The target is a plasmid stabilization protein from the Bacteroidota/Chlorobiota group.

Target sequence: MYSIEVKKSALKELAQITLPYSRKIVEAIDNLATNPRPEGVKKLKGEEAFRIRVADYRIIYTIEDVIKIVEVQRIRHRKDAYKG

Starting antibody Fv, with heavy (H:) and light (L:) chains each numbered sequentially: VH: QVQLVQSGAEVKKPGSSVKVSCKASGGDFDEAAIGWVRQAPGQGLEWVGSVIFLIGFPNYARKFQGRVTITADKSSNIAYMELTSLRFEDTAVYYCARGRSGGGFTIMEWLASSLAVWGQGTTVTVSS VL: QSALTQPPSASGSPGQSVTISCTGTYNNIGKYNSVSWYQQHAGKVPKLMIFEVSKRPSGVPDRFSGSKSGNTASLTVSGLQAEDEADYYCSSYDSALKTGVFGGGTKLTVL

The predicted pose of the binder on its target:
Amino acid sequence: MYSIEVKKSALKELAQITLPYSRKIVEAIDNLATNPRPEGVKKLKGEEAFRIRVADYRIIYTIEDVIKIVEVQRIRHRKDAYKG
Amino acid sequence: QVQLVQSGAEVKKPGSSVKVSCKASGGDFDEAAIGWVRQAPGQGLEWVGSVIFLIGFPNYARKFQGRVTITADKSSNIAYMELTSLRFEDTAVYYCARGRSGGGFTIMEWLASSLAVWGQGTTVTVSS
Amino acid sequence: QSALTQPPSASGSPGQSVTISCTGTYNNIGKYNSVSWYQQHAGKVPKLMIFEVSKRPSGVPDRFSGSKSGNTASLTVSGLQAEDEADYYCSSYDSALKTGVFGGGTKLTVL
Repeated sequence: MYSIEVKKSALKELAQITLPYSRKIVEAIDNLATNPRPEGVKKLKGEEAFRIRVADYRIIYTIEDVIKIVEVQRIRHRKDAYKG
Repeated sequence: QVQLVQSGAEVKKPGSSVKVSCKASGGDFDEAAIGWVRQAPGQGLEWVGSVIFLIGFPNYARKFQGRVTITADKSSNIAYMELTSLRFEDTAVYYCARGRSGGGFTIMEWLASSLAVWGQGTTVTVSS
Repeated sequence: QSALTQPPSASGSPGQSVTISCTGTYNNIGKYNSVSWYQQHAGKVPKLMIFEVSKRPSGVPDRFSGSKSGNTASLTVSGLQAEDEADYYCSSYDSALKTGVFGGGTKLTVL
């Protein structure tokens, strides 16, 4: 089982997202603990990171398989997912 | 030192509501989970619900769903628990408590994390 | 309707060891390492004694230890002292209920 870590900047992004989407995003993030590479995951080019989709949101995260850590880097709306 | 100070005792009639406050001080509470636990006279501990200040959405025990509202005011570091449609069996001491900061766990486990710092408790008595 | 089952009482003499069990299901103790134990003296607020199955907060003596096997967590209090007389509660996250749950509590008596 992988440990979930969330960057403080990603927590702040999550704080701006209202129910019910914030809860759906939390559930999707927590599911990465048992399956860090779920169906539909995409590896991002130019960055050692992965992306999953929840409604119009994209969750960008890294996987450290040796120490079994998933770290959520950012949570972006579909229009802004690949910026900054 | 992290401290939690709760509002004072309440005597309420059946069918009314109570709102208990929990002022957090002595630390950074952005990433804190605040849990609400009650204890009826002579009984054990019972989970009511929780909230993470930064994220702002609550999680409620099923028994209280529809009657409880848990909120957090980030600017003042005050968490609130409001229980409506009070019954005689809601007579209890209501505690707020701060969970350990998350790291290496799921977010839902963080919401239900180990309660390291406890408020003094607020006695709510429901009587006619 | 406690999701976690504890014996209602336990006892031991000063200097002995006592183990308190906390039995749940796969959906709580079996699946998660979020098991905690709380001590509560009469008329006092609860105090966290063990978190994450076996870890002690700063200031908790090492004679308090925790473990789990399968769906059962255990608190062992060794070298019993009079001040250990209290109620003890286990807790865990429960994935079916999507919330924390407590055991029913164990009254520990030091003889």

All structures here were modeled, and every effect on binding is a prediction drawn from them rather than a measurement.

## Mutant 1: H:Ile55 and H:Trp110

H:Ile55Pro + H:Trp110Tyr greatly reduced predicted binding relative to the starting Fv, which remained the working design. H:Ile55, in CDR-H2, had rested against the target's Leu11 and Leu14 (target residues carry no prefix), and H:Trp110, in CDR-H3, had also covered Leu11. Neither new residue kept a steady contact. The pair probably uncovered this hydrophobic helical surface, although the cost could not be divided between the replacements.

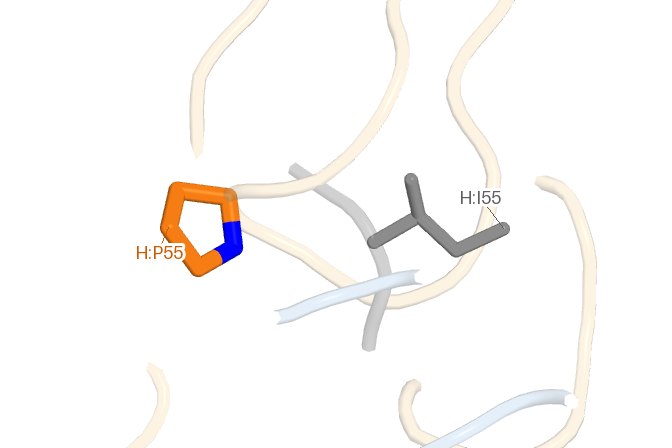
H:Ile55Pro with the old binder laid onto the new pose, the old side chain gray and the new one orange; target residues, blue in close-ups, are too distant to be drawn here. In every panel, a dashed line is a polar contact in that particular model; the text follows the consensus of the predictions, so the two can differ.

## Mutant 2: H:Phe57

H:Phe57Leu improved predicted binding and became the working design. The phenylalanine in CDR-H2 had lain against Leu19, Ser22 and Arg23. Leucine kept Arg23, gave up the other two and reached Val26. A branched aliphatic side chain may have fitted beside this helical valine more easily than a flat ring.

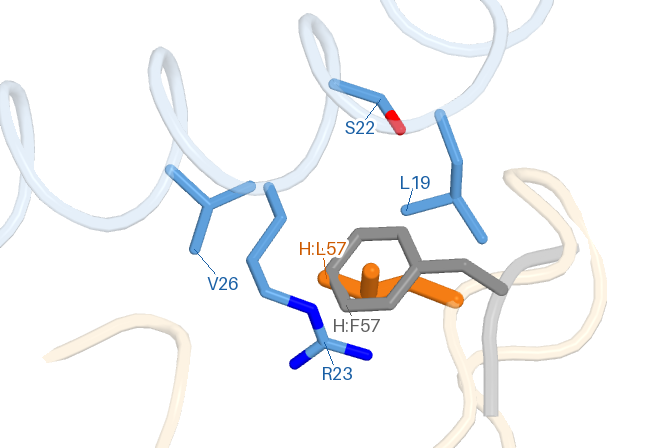
H:Phe57Leu with target Leu19, Ser22, Arg23 and Val26.

## Mutant 3: H:Asp28 and H:Leu57

The calculation strongly disfavored H:Asp28Glu + H:Leu57Arg, and the pair was dropped. In CDR-H1, H:Asp28 had formed a salt bridge with Lys8, whereas the longer glutamate found no steady partner. H:Arg57 left Arg23 and Val26 to lie against Ser22, hydrogen bonding to it and to the backbone of Ala15 and Ile17.

H:Glu31 and H:Leu54 gained contact with Lys8, but H:Ile55 lost Leu14, H:Phe105 lost Met1, and the backbone hydrogen bond from H:Pro58 to Arg23 disappeared. The new polar contacts apparently did not repay these losses, and either replacement could have been responsible.

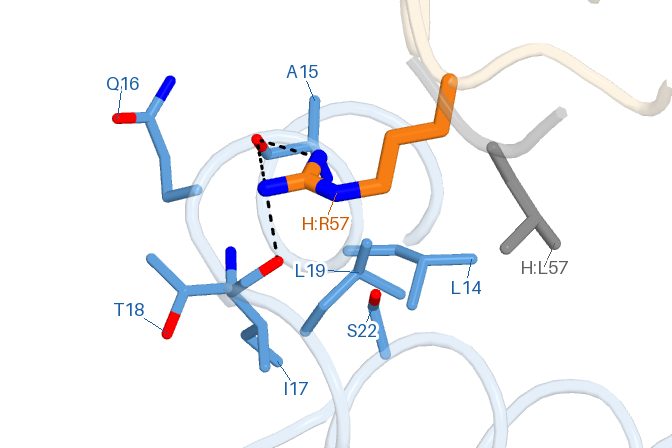
H:Leu57Arg with the target stretch from Leu14 to Leu19, and Ser22.

## Mutant 4: H:Phe105

With H:Phe105Trp, predicted binding was sharply reduced, so phenylalanine stayed. This CDR-H3 residue had touched Met1 and Ser3 while making a backbone-to-backbone hydrogen bond with Ile4, in a target strand. Tryptophan preserved that bond and the Met1 contact but lost Ser3. The larger ring may have fitted the strand poorly, though so small a contact change hardly explained the size of the effect.

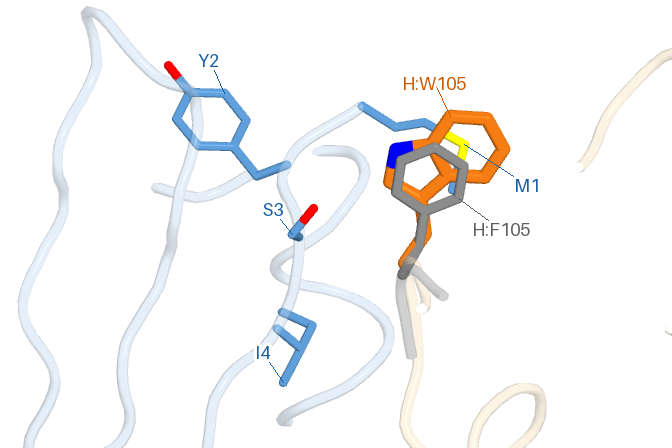
H:Phe105Trp with target Met1, Tyr2, Ser3 and Ile4.

## Mutant 5: H:Thr106

H:Thr106Tyr was heavily disfavored by the calculation and was set aside. The CDR-H3 threonine had sat against Asp30 on a target helix. Tyrosine kept that contact and extended to Met1 and Ala33, while L:Lys31 lost its own contact with Met1. The ring touched more of the target, but perhaps crowded a space better suited to compact threonine.

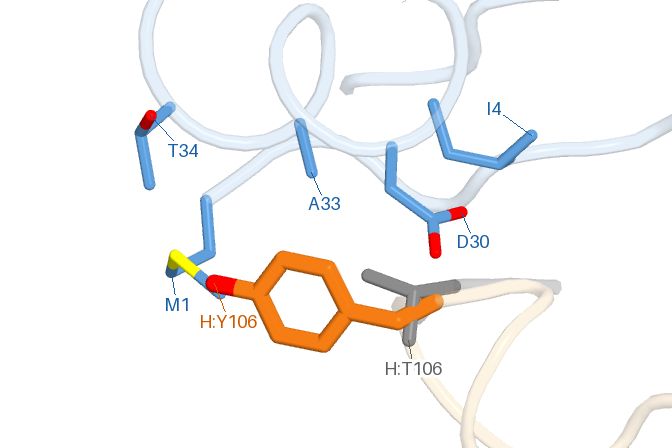
H:Thr106Tyr with target Met1, Ile4, Asp30, Ala33 and Thr34.

## Mutant 6: H:Leu54 and H:Thr106

H:Leu54Gln + H:Thr106Phe also left predicted binding much reduced, and neither was kept. H:Leu54, in CDR-H2, had touched Leu11 and Ala15, and the polar glutamine retained only Leu11. H:Phe106 behaved like the tyrosine, meeting Met1, Asp30 and Ala33 as L:Lys31 again lost Met1. That resemblance suggested a problem with the ring itself, although glutamine's share remained unknown.

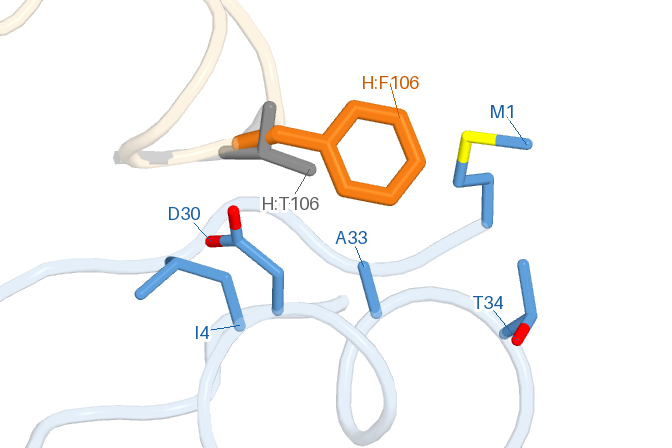
H:Thr106Phe with target Met1, Ile4, Asp30, Ala33 and Thr34.

## Mutant 7: H:Phe105

H:Phe105Leu reduced predicted binding, less severely than tryptophan had, and was not adopted. Leucine only grazed Ile4, without the backbone hydrogen bond or the contacts with Met1 and Ser3. Since a larger and a smaller residue had both fared worse, phenylalanine seemed the best match to the strand in this version of the loop.

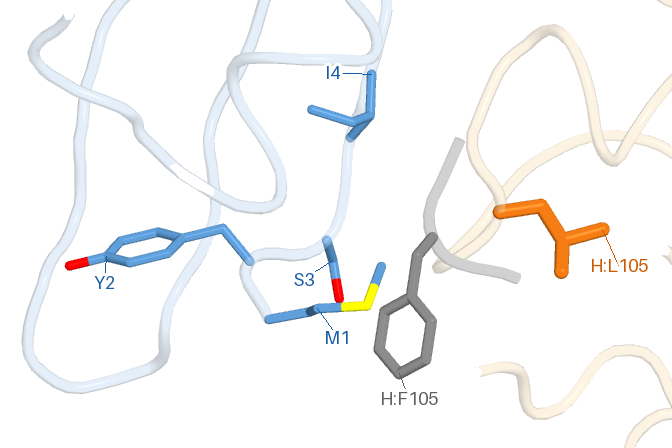
H:Phe105Leu with target Met1, Tyr2, Ser3 and Ile4.

## Mutant 8: H:Thr106

The calculation strongly disfavored H:Thr106Asn, leaving the working design as it was. The binding pose shifted, and asparagine merely brushed Ile4 instead of resting on Asp30. Neighboring H:Phe105 lost Met1, Ser3 and its backbone bond to Ile4. Bulk alone therefore could not explain this position. Threonine's beta-branched shape, which asparagine and both aromatic residues lack, may have helped hold the loop in place.

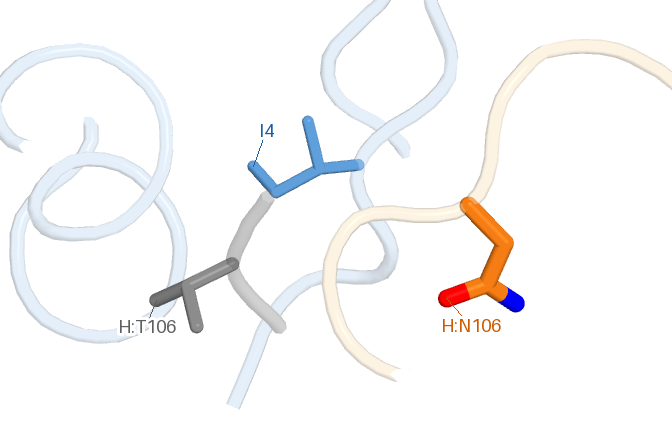
H:Thr106Asn with target Ile4, the old binder laid onto the new pose.

## Mutant 9: H:Pro58

Predicted binding was improved by H:Pro58Thr, which joined H:Leu57 in the working design. Both residues made a hydrogen bond to Arg23 through their backbone, so the contacts did not explain the gain. Removing the proline ring may have let CDR-H2 settle more comfortably.

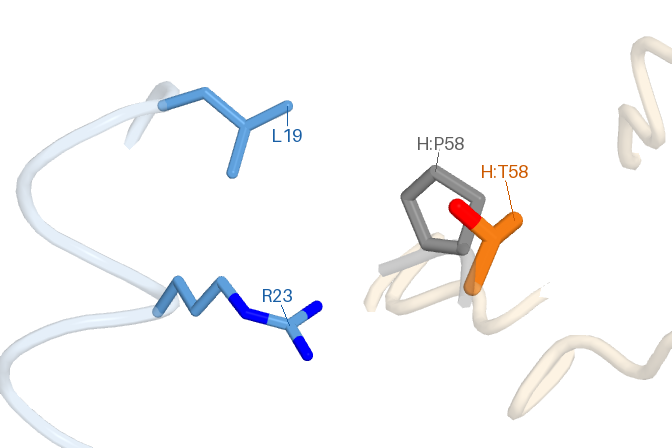
H:Pro58Thr with target Leu19 and Arg23.

## Mutant 10: H:Ile107

H:Ile107Gly greatly reduced predicted binding and was discarded. This CDR-H3 isoleucine had reached Ile4 and Val6 on the strand and Val26 and Ile29 on the helix, while its backbone hydrogen bonded to Asp30. Glycine kept only glancing contact with Ile4 and Asp30.

H:Ile55 also lost Leu11, H:Trp110 lost Val6, and H:Phe105 traded Met1 for side-chain contact with Ile4, while L:Tyr32 picked up Met1. Removing the side chain probably emptied a hydrophobic pocket that anchored the surrounding loops.

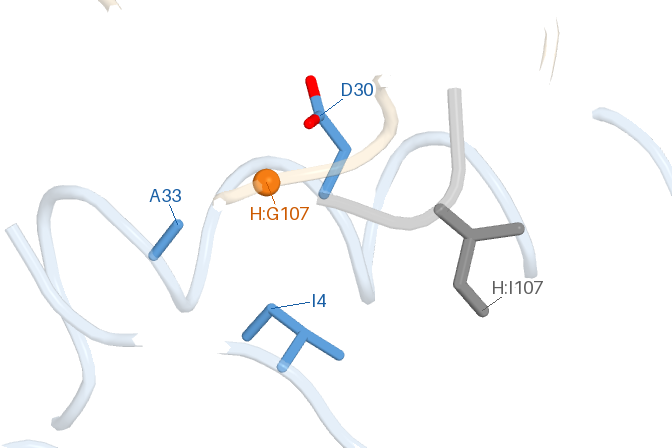
H:Ile107Gly with target Ile4, Asp30 and Ala33, the old binder laid onto the new pose.

## Mutant 11: H:Phe105 and H:Ile107

H:Phe105Leu + H:Ile107Phe was favored by the calculation, and both entered the working design. H:Phe107 gave up Ile4 but kept Val6, Val26, Ile29 and the backbone bond to Asp30. It also lay against Asp30 and reached Leu11 and Leu14, spanning the hydrophobic surface between the helices. H:Leu105 again only grazed Ile4, but now H:Gly104 took over the backbone pairing with Ile4 and added a hydrogen bond to Glu5.

These gains apparently outweighed the loss of Ala15 by H:Leu54, Leu14 by H:Ile55 and Val6 by H:Trp110. Leucine at H:105 had been disfavored alone, so a better-filled pocket was a plausible explanation. H:Phe107 was never tried separately, however, and the improvement belonged to the pair.

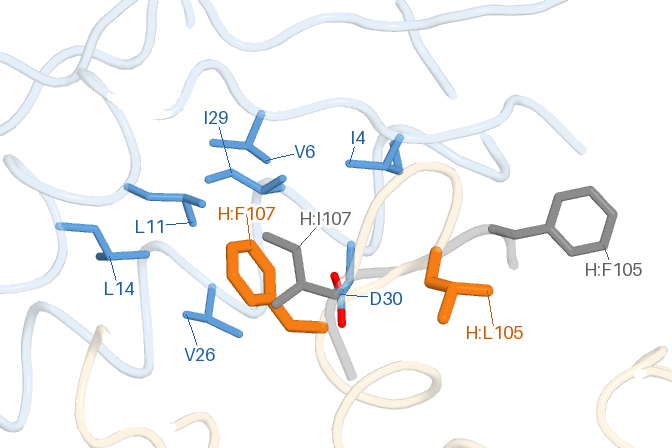
H:Ile107Phe and H:Phe105Leu with target Ile4, Val6, Leu11, Leu14, Val26, Ile29 and Asp30.

## Mutant 12: H:Gly103 and H:Thr106

With H:Gly103His + H:Thr106Asn, predicted binding was steeply reduced, and the working design stood. The CDR-H3 glycine had only skimmed Ile4 and Glu5, whereas histidine lay against Glu5 and hydrogen bonded to it. Asparagine preserved threonine's contact with Asp30, so the contacts offered no clear cause. Asparagine had already been costly alone, and losing a flexible glycine may have added strain.

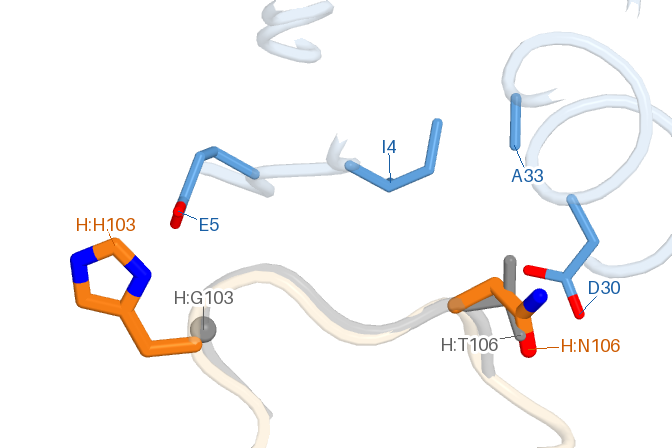
H:Thr106Asn and H:Gly103His with target Ile4, Glu5, Asp30 and Ala33.

## Mutant 13: L:Ser34

L:Ser34Leu was strongly disfavored by the calculation and was not retained. Neither residue at this CDR-L1 position steadily touched the target. Elsewhere, H:Ile55 regained Leu14, while H:Asp30 lost a salt bridge with Lys8. The effect was presumably indirect, perhaps because the bulkier leucine disturbed the support for the heavy-chain loops.

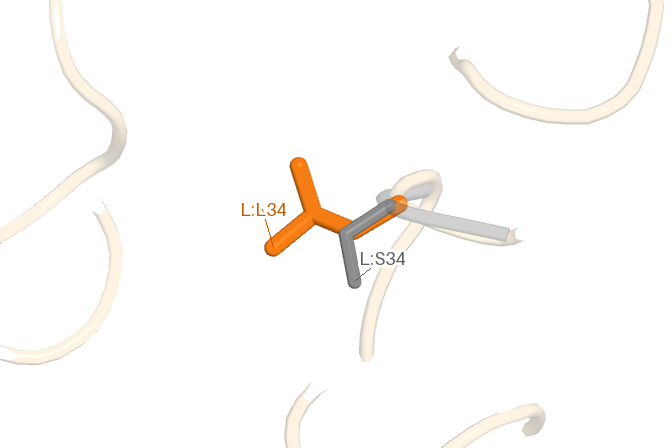
L:Ser34Leu with the old binder laid onto the new pose and no target residue near enough to draw.

## Mutant 14: H:Ile55

H:Ile55Val left predicted binding essentially unchanged, and isoleucine was kept. Valine held Leu11 and touched Leu14 in place of Ala15. Both side chains are beta-branched and hydrophobic, which probably let either cover this part of the helix.

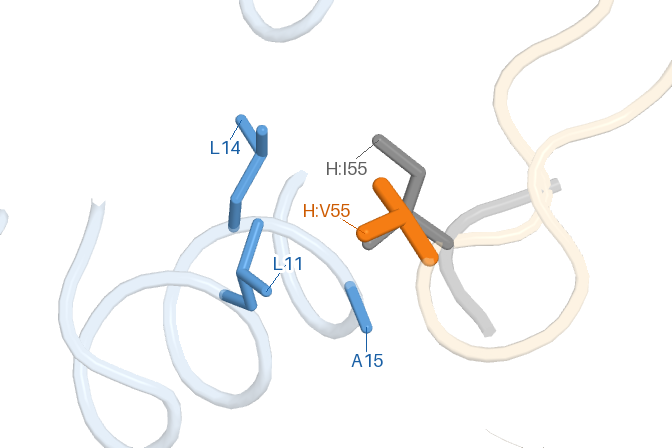
H:Ile55Val with target Leu11, Leu14 and Ala15.

## Mutant 15: H:Leu57

Predicted binding was about the same with H:Leu57Val, so leucine remained. By this stage leucine's steady contact was Val26, and valine preserved it. H:Ile55 gained Leu14, while H:Glu31 lost a salt bridge with Lys8. A modest aliphatic side chain seemed sufficient here.

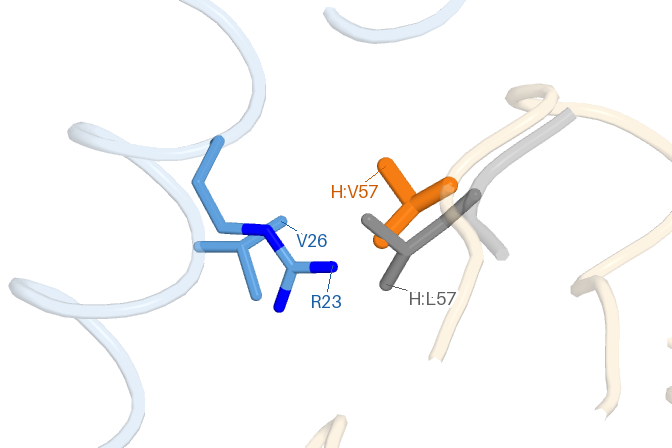
H:Leu57Val with target Arg23 and Val26.

## What the target wants

The best design was mutant 11, carrying H:Phe57Leu + H:Pro58Thr + H:Phe105Leu + H:Ile107Phe. Its predicted binding was greatly improved over the start, and its interface was modeled with confidence.

Final sequence: VH: QVQLVQSGAEVKKPGSSVKVSCKASGGDFDEAAIGWVRQAPGQGLEWVGSVIFLIGLTNYARKFQGRVTITADKSSNIAYMELTSLRFEDTAVYYCARGRSGGGLTFMEWLASSLAVWGQGTTVTVSS VL: QSALTQPPSASGSPGQSVTISCTGTYNNIGKYNSVSWYQQHAGKVPKLMIFEVSKRPSGVPDRFSGSKSGNTASLTVSGLQAEDEADYYCSSYDSALKTGVFGGGTKLTVL

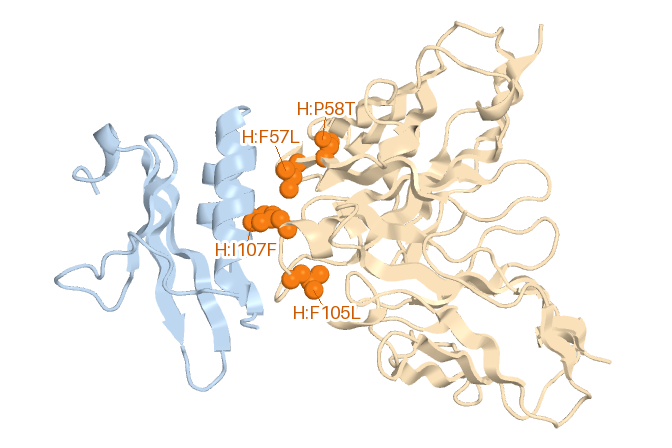
The whole final complex, with the target pale blue, the binder pale orange and side chains that differ from the start as orange spheres.

The predictions favored a large hydrophobic anchor at H:107, with phenylalanine, paired with H:Leu105, reaching Val6, Leu11, Leu14, Val26 and Ile29. Around it, H:Leu54, H:Trp110 and isoleucine or valine at H:55 covered Leu11, while leucine or valine at H:57 met Val26.

The favored polar contacts came largely from the binder's backbone: H:Gly104 to Ile4 and Glu5, H:Phe107 and H:Met108 to Asp30, and H:Thr58 to Arg23. Acidic H:Asp30 and H:Glu31 paired with Lys8, and threonine at H:106 outperformed every alternative tried.

The calculation argued against emptying H:107, against tyrosine or asparagine at H:106, and against leucine at L:34. At H:105 it disfavored tryptophan and, while H:107 was still isoleucine, leucine. Proline at H:55, arginine at H:57 and the other replacements seen only in disfavored pairs remained suspect without being individually convicted. Overall, the predictions favored filling the hydrophobic pocket and preserving the backbone hydrogen bonds over adding contacts at the rim.